# Fitting an antibody to an acidic surface of ribonuclease VapC

This site on ribonuclease VapC mixes aspartates and glutamates with exposed aromatic and aliphatic side chains. A binder must cover the nonpolar patches while compensating any charged group it takes out of water. Here the binder was an antibody Fv, made of heavy-chain (HC) and light-chain (LC) variable domains.

Target: MILDTNYLIDLFSGKSRAHEKAEDLQRNQEIQRVPVPVLSELEYGAEWVLDEHERRRIRNLSRMYSITRLDEEMAIRAGQLLARADGSAGSETGPDMIDALVASVAETVDERVVTDNVTDFERLGVSVESF

Starting design: VH: DVQLQESGPSLVKPSQTLSLTCSVTGDTRSSRYWSWIRKFPGNRLEYMGYVADNGSTYYNPSLKSRISITRDTSKNQYYLDLNSVTTEDTATYYCANTGFGYWGQGTLVTVSA VL: DIVLTQSPATLSVTPGNSVSLSCRASQSVKPWLHWYQQKSHESPRLLIKAASTRLSGIPSRFSGSGSGTDFTLSINSVETEDFGMYFCQQLRQLPFTFGGGTKLEIK

The predicted pose of the binder on its target:
Amino acid sequence: MILDTNYLIDLFSGKSRAHEKAEDLQRNQEIQRVPVPVLSELEYGAEWVLDEHERRRIRNLSRMYSITRLDEEMAIRAGQLLARADGSAGSETGPDMIDALVASVAETVDERVVTDNVTDFERLGVSVESF
Amino acid sequence: DVQLQESGPSLVKPSQTLSLTCSVTGDTRSSRYWSWIRKFPGNRLEYMGYVADNGSTYYNPSLKSRISITRDTSKNQYYLDLNSVTTEDTATYYCANTGFGYWGQGTLVTVSA
Amino acid sequence: DIVLTQSPATLSVTPGNSVSLSCRASQSVKPWLHWYQQKSHESPRLLIKAASTRLSGIPSRFSGSGSGTDFTLSINSVETEDFGMYFCQQLRQLPFTFGGGTKLEIK
């Protein structure tokens, strides 16, 4: 399972739906991966938005989850996925490059993305595990 | 908890410099950025800029060359200077901490001849 | 600059009914959006941070949802103390712009 930023923010803030999903993933012994682009988004929030408790949880992510690095193939694929999603939508709303990078990791390892932003990840062509 | 309070003149003449002080008390350990925001009479809010604890600044391009935000860390005070004001700068001015969870009470500044 | 469009401009509601306020961003702000309440002659009060996280002391009838460009503030069973202005703010990109506001008033 590939963990998206929104899921982790809700989990760290104690939201019941995210907590229930986390219990399900643990109960099913799912491998839980955090792509490095998600770390960038979380650290942005730690600078401007998140409180001290949430910042400590971010610093401890590698103790709780497998951190998945990006390689050249994933970076190239993310650009392709985003360009195709933009071309099919024709709107200002939709996935961004961070979403596309997350999706390329999910595609490469053949895993679902845990997110509440189902529409954007489906437009990127990856399977979603909603919460 | 953090408490913020704005102070300064309530009336400024056109072409003068508007100067305000934000005084901060309480626990500031989790706040690194101190922002100024203003609310115009028509209820539009505008983010003006910040000064950080390390002295770095950001100014909204709409105010560039007229705005300066400075600090005195020994006093926990943060200062807004807005040069060459016009009547269009009439607004309620607020300071806020990082994360925007704490705001001052606001101070109305009227720019009038 | 990221433009935030709030709708409707005014909501008239009878106390006890529920409402939803919309904030739409000109580009993704995922999820760095705040919701504020501002009553007459008061400073803005942060209700919701990061799209959906309610701050301590905020009544549970307030909730936030959304991601990307489309965000909603919901107030279940509006109380008389809830009337006033509501603003969204994005923190994805400087300047941290605000929406134009929604006025919640008694019907």

Every structure and binding outcome below came from computation rather than measurement. Antibody residues are marked HC or LC and numbered sequentially along each chain; unmarked residues belong to the target. Each trial was built on and compared with the working design, the best so far, and its mutations were carried forward only where stated.

## The light chain around Tyr44 and Asn6

Trial 1 combined LC Leu91Asn and LC Arg92Tyr. Both original residues hydrogen-bonded to Tyr44 through their backbones, and the leucine also rested against Val49. The pair was expected to weaken binding greatly. No reliable bound structure emerged, so lost nonpolar packing and lost positive charge were only possible explanations.

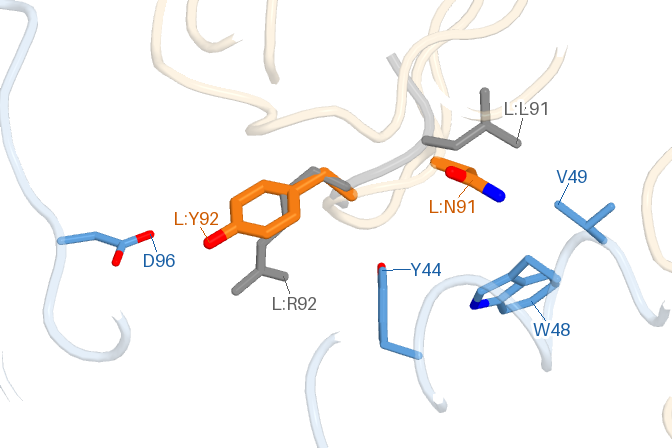
LC Leu91Asn and LC Arg92Tyr, with old side chains in gray, new ones in orange, and target Tyr44, Trp48, Val49 and Asp96 in blue. Here and below, any dashes link polar atoms that lie close in one sampled model; the description keeps to bonds found in a majority of the models.

Trial 2 paired LC Pro31Val, at a proline touching Ile9, with LC Leu91Phe, beside Val49. Under these mutations, predicted binding was worse. The valine met Asn6 and the phenylalanine reached Trp48 as well as Val49, but LC Trp32 lost contact with Val49. The larger ring may have crowded its neighbor, though either mutation could have been responsible.

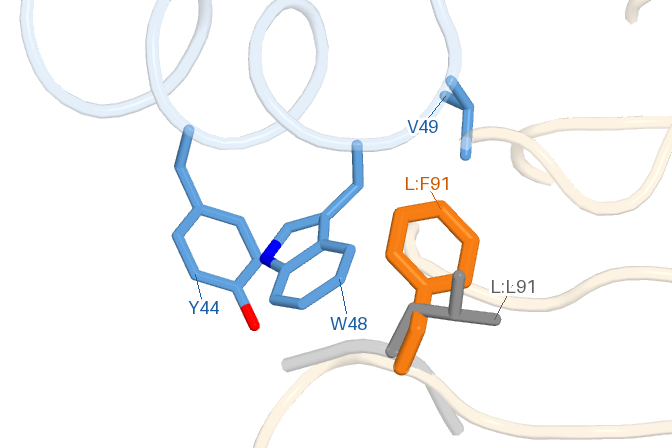
LC Leu91Phe with target Tyr44, Trp48 and Val49.

Trial 3, LC Lys30Glu, reversed the charge of a lysine that formed salt bridges with Asp4 and Asp99. In the model, it appeared to leave the antibody worse at binding. The glutamate hydrogen-bonded to Asn6 but lay near Asp120, probably exchanging attraction for repulsion.

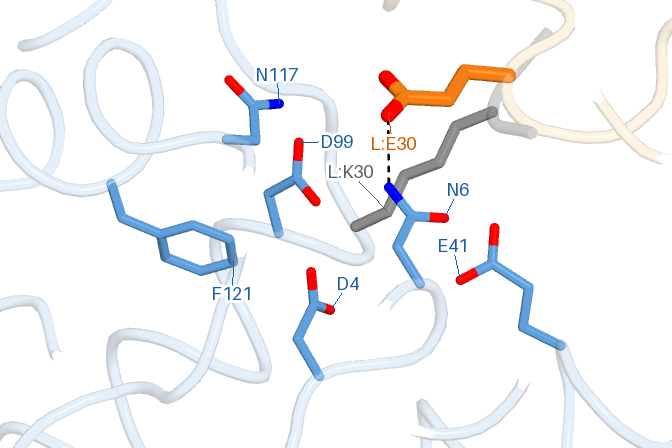
LC Lys30Glu with target Asp4, Asn6, Glu41 and Asp99.

Trial 4 made LC Ala50Val and LC Leu91Ile. The alanine had only grazed Ile9 and Val49, while the leucine lay against Val49. The pair left the antibody a roughly equal binder in the prediction. The valine packed against Ile9 and Val49, and the isoleucine against Trp48 and Val49, but LC Pro31 lost Ile9 and LC Ser52 lost its hydrogen bond to Asp10. Gains and losses may have cancelled.

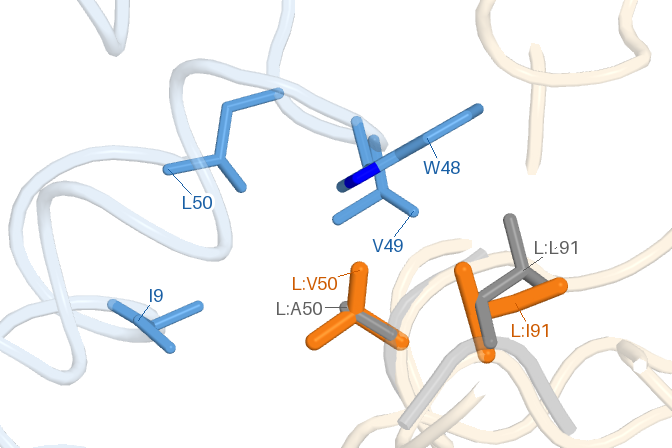
LC Leu91Ile and LC Ala50Val with target Ile9, Trp48, Val49 and Leu50.

Trial 5, LC Leu91Trp, put the largest side chain in place of the leucine next to Tyr44 and Val49. Against the working design, the computed outcome was a large loss. The antibody could not be placed with confidence, plausibly because an indole was too bulky for this space.

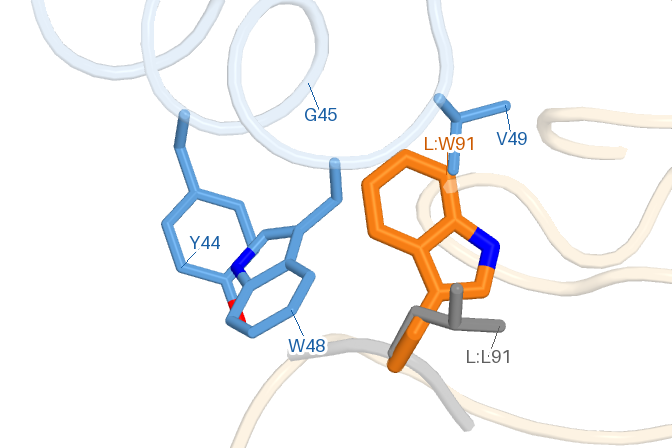
LC Leu91Trp with target Tyr44, Gly45, Trp48 and Val49.

Trial 6, LC Pro31Arg, replaced the proline that leaned on Ile9. With this mutation, predicted affinity climbed. The arginine kept the Ile9 contact, lay along Asn6, hydrogen-bonded to its backbone and formed a salt bridge with Asp10. Nearby, LC Lys30 traded Asp4 for Asp96. Arginine probably suited the spot because its aliphatic stem could pack while its charged tip reached a carboxylate. The mutation entered the working design.

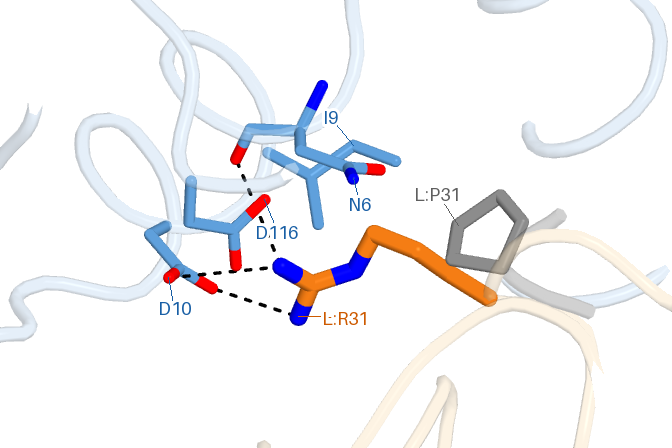
LC Pro31Arg with target Asn6, Ile9, Asp10 and Asp116.

## The charged contacts of the CDR1 loops

Trial 7 combined HC Arg32His and LC Arg31Thr, replacing arginines paired with Glu47 and Asp10, respectively. The mutations were expected to weaken binding. The histidine found no lasting partner, and the threonine merely brushed Asn6 and Ile9. Losing the salt bridges was the likely cause, although the cost of each was not separated.

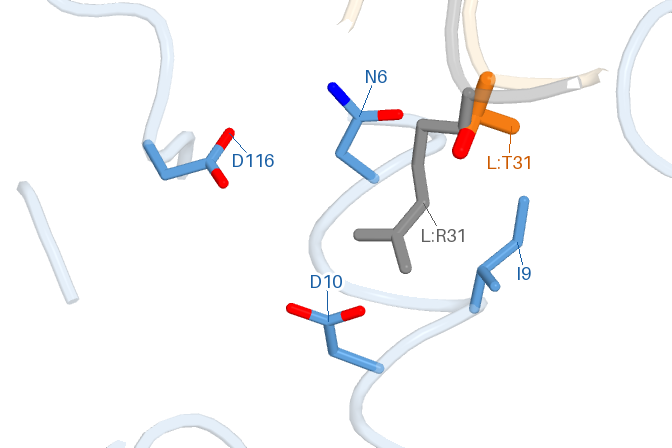
LC Arg31Thr with target Asn6, Ile9, Asp10 and Asp116.

Trial 8 made LC Lys30His and LC Ala50Phe. The lysine by now bridged Glu41, Asp96 and Asp99, while the alanine scarcely reached Val49. Under this pair, modelled binding was far worse, with no dependable structure to inspect. A mostly neutral histidine may have served the acidic cluster poorly, or the phenyl ring may have lacked room.

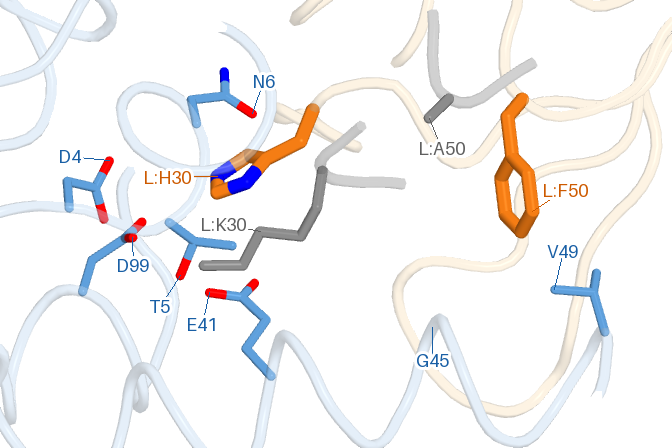
LC Lys30His and LC Ala50Phe with target Asp4, Asn6, Glu41, Val49 and Asp99.

## CDR-L3 against Trp48 and Val49

Trial 9 joined LC Leu91Val and LC Phe96Asn, at residues that covered Val49 and Trp48, respectively. In the model, the pair appeared to leave the antibody worse at binding. The valine kept the backbone hydrogen bond to Tyr44 but fell short of Val49, and the asparagine made no stable contact. The smaller side chains probably left this nonpolar patch underpacked.

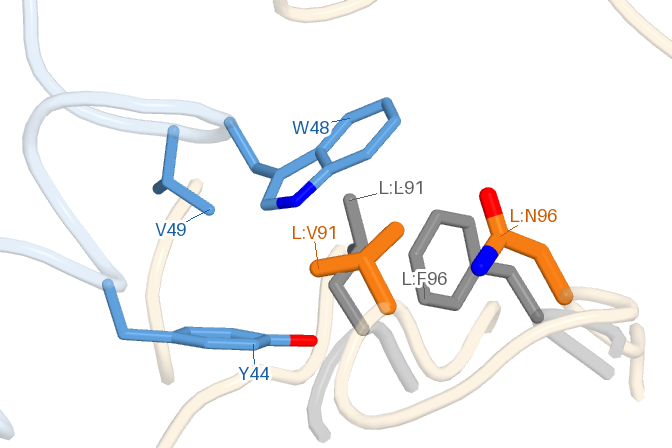
LC Leu91Val and LC Phe96Asn with target Tyr44, Trp48 and Val49.

Trial 10 introduced LC Leu91Ala and LC Arg92Asp where the loop's backbone held Tyr44. These left the antibody a much weaker predicted binder. Without a credible bound structure the cause was uncertain, but alanine offered less to pack against Val49, and aspartate brought negative charge toward an acidic surface.

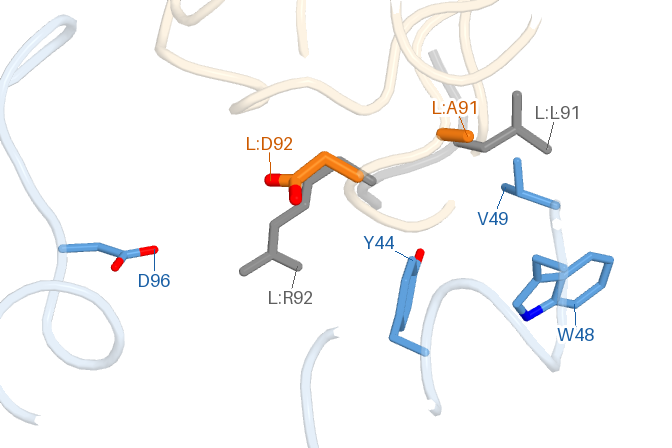
LC Leu91Ala and LC Arg92Asp laid onto the earlier design's pose, with target Tyr44, Trp48, Val49 and Asp96.

Trial 11, LC Phe96Leu, exchanged a ring lying against Trp48 for an aliphatic side chain. Relative to the working design, the computed result was a loss. Leucine still touched Trp48, and LC Leu94 joined it, but HC Tyr33 lost its packing against Glu47 and Trp48. The phenylalanine may therefore have helped organize the fit across both chains.

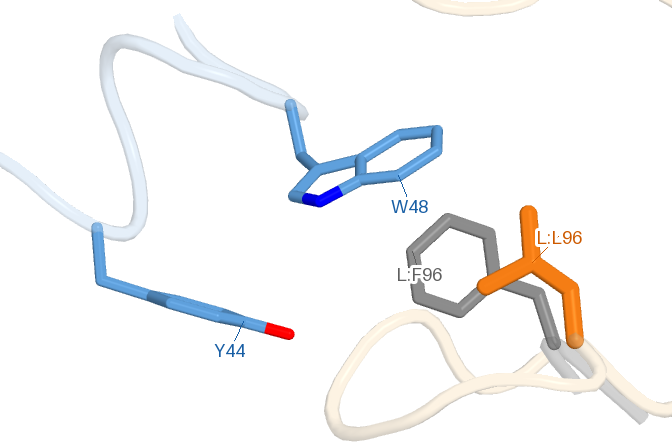
LC Phe96Leu with target Tyr44 and Trp48.

## The Asp10 patch and the surroundings of Trp48

Trial 12 combined HC Tyr50Phe and LC Ser52Arg. The tyrosine contacted Trp48, and the serine hydrogen-bonded to Asp10, with a backbone bond to Lys15. With both mutations made, modelled affinity rose. Phenylalanine preserved the Trp48 contact, while arginine kept the backbone bond and formed salt bridges with Asp10 and Asp116. The new charge pairing was a plausible reason, but neither mutation was tested alone. Both joined the working design.

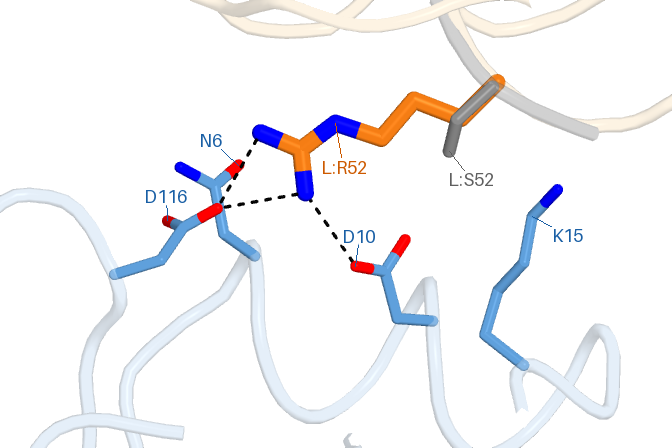
LC Ser52Arg with target Asn6, Asp10, Lys15 and Asp116.

Trial 13 made HC Tyr33Met and LC Phe96Tyr. Both original rings bordered Trp48, and HC Tyr33 also touched and hydrogen-bonded to Glu47. The pair was expected to weaken binding sharply. No trustworthy complex resulted. Methionine lacked the hydroxyl for Glu47, and the hydroxyl added on the light chain may have been hard to accommodate.

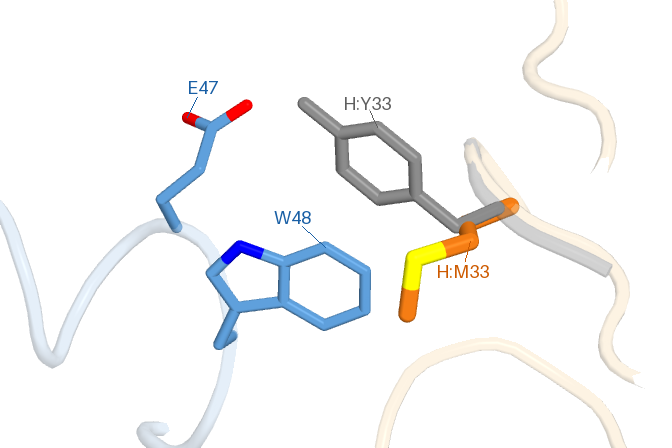
HC Tyr33Met laid onto the earlier design's pose, with target Glu47 and Trp48.

Trial 14 paired HC Tyr33Phe, at that same partner of Glu47, with HC Thr98Leu, at a threonine now only skimming Glu47 and Trp48. Under these mutations, predicted binding was far worse. Both new side chains met Trp48, but the hydrogen bond and packing with Glu47 disappeared. The missing hydroxyl, the leucine's bulk, or both could have accounted for the drop.

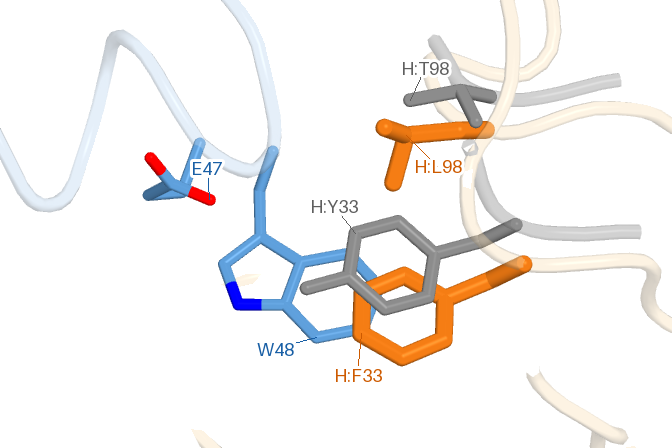
HC Tyr33Phe and HC Thr98Leu with target Glu47 and Trp48.

Trial 15 combined HC Thr98Ser, at that lightly engaged threonine, with LC Arg52Ser, reverting the arginine paired with Asp10 and Asp116. In the model, the antibody appeared to bind less well. HC Ser98 had no persistent contact, and LC Ser52 hydrogen-bonded to Lys15 without engaging either aspartate. LC Arg31 also lay near the like-charged Lys15. The result fitted a useful role for LC Arg52, again without isolating it.

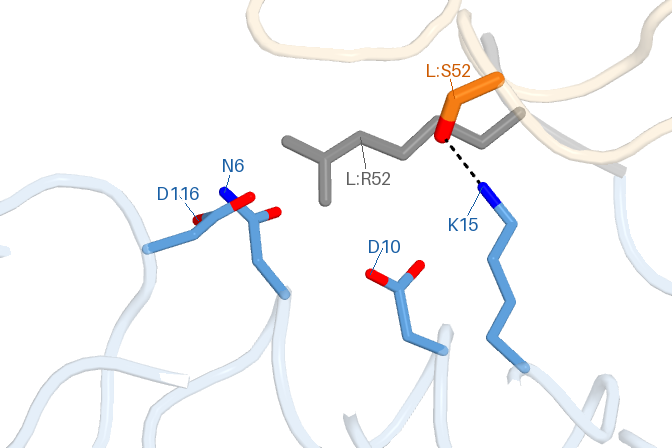
LC Arg52Ser with target Asn6, Asp10, Lys15 and Asp116.

## Val49 and its neighbors

Trial 16 made LC Trp32Phe and LC Phe96Tyr. The tryptophan spanned Ile9, Tyr44, Gly45 and Val49, and the phenylalanine adjoined Trp48. The pair left the antibody a far weaker binder in the prediction, and its placement was unreliable. A smaller ring may have covered too little, but LC Phe96Tyr, shared with trial 13, was also suspect.

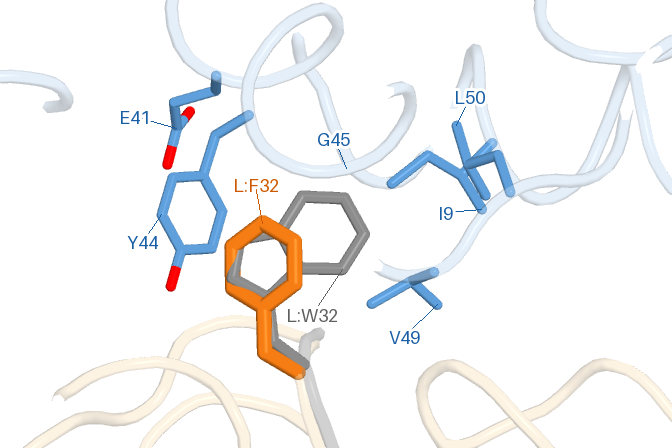
LC Trp32Phe laid onto the earlier design's pose, with target Ile9, Tyr44, Gly45 and Val49.

Trial 17 introduced HC Ser30His and HC Gly99Asn, at residues then in only faint contact with Arg55 and Trp48, respectively. Compared with the working design, the computed outcome was a gain. The histidine rested against Glu52 and hydrogen-bonded to it, while the asparagine packed against Val49. The larger side chains probably reached underused surface, though their shares were unknown. Both were kept.

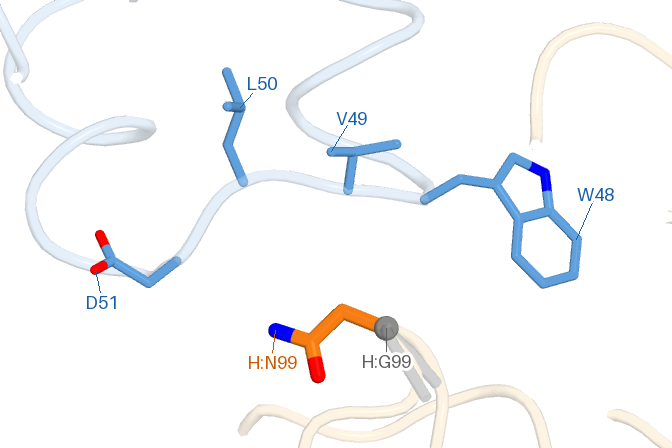
HC Gly99Asn with target Trp48, Val49, Leu50 and Asp51.

## The interface as a whole

The best design came from trial 17 and was predicted to bind far better than the start, with a confidently modelled interface. It carried HC Ser30His, HC Tyr50Phe, HC Gly99Asn, LC Pro31Arg and LC Ser52Arg.

Final design: VH: DVQLQESGPSLVKPSQTLSLTCSVTGDTRHSRYWSWIRKFPGNRLEYMGFVADNGSTYYNPSLKSRISITRDTSKNQYYLDLNSVTTEDTATYYCANTNFGYWGQGTLVTVSA VL: DIVLTQSPATLSVTPGNSVSLSCRASQSVKRWLHWYQQKSHESPRLLIKAARTRLSGIPSRFSGSGSGTDFTLSINSVETEDFGMYFCQQLRQLPFTFGGGTKLEIK

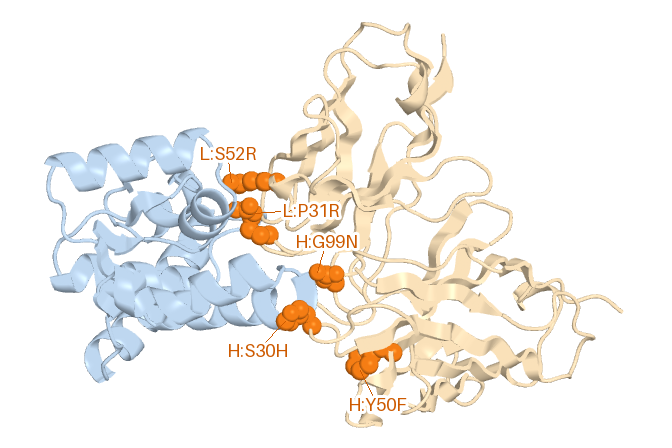
The whole final complex, with the target in pale blue, the binder in pale orange and side chains that differ from the start as orange spheres.

The predictions favored long, positive side chains facing the target's carboxylates: LC Lys30 at Glu41, Asp96 and Asp99, LC Arg31 at Asp10, LC Arg52 at Asp10 and Asp116, and HC Arg32 at Glu47. LC Lys49 bridged Asp51 and Glu54 but was never varied.

At the nonpolar center, they favored aromatic rings around Trp48, supplied by LC Phe96, HC Phe50 and HC Tyr33, whose hydroxyl could also serve Glu47. Val49 was well covered by the broad LC Trp32 and a medium aliphatic residue, leucine or perhaps isoleucine, at LC position 91. HC His30 and HC Asn99 were favored as a pair, reaching Glu52 and Val49.

The clearest things to avoid, each predicted to be harmful alone, were glutamate at LC position 30, tryptophan at LC position 91 and leucine at LC position 96. Paired mutations argued less directly against shrinking LC Leu91 or LC Trp32, replacing HC Tyr33 or LC Arg92, and adding a hydroxyl to LC Phe96.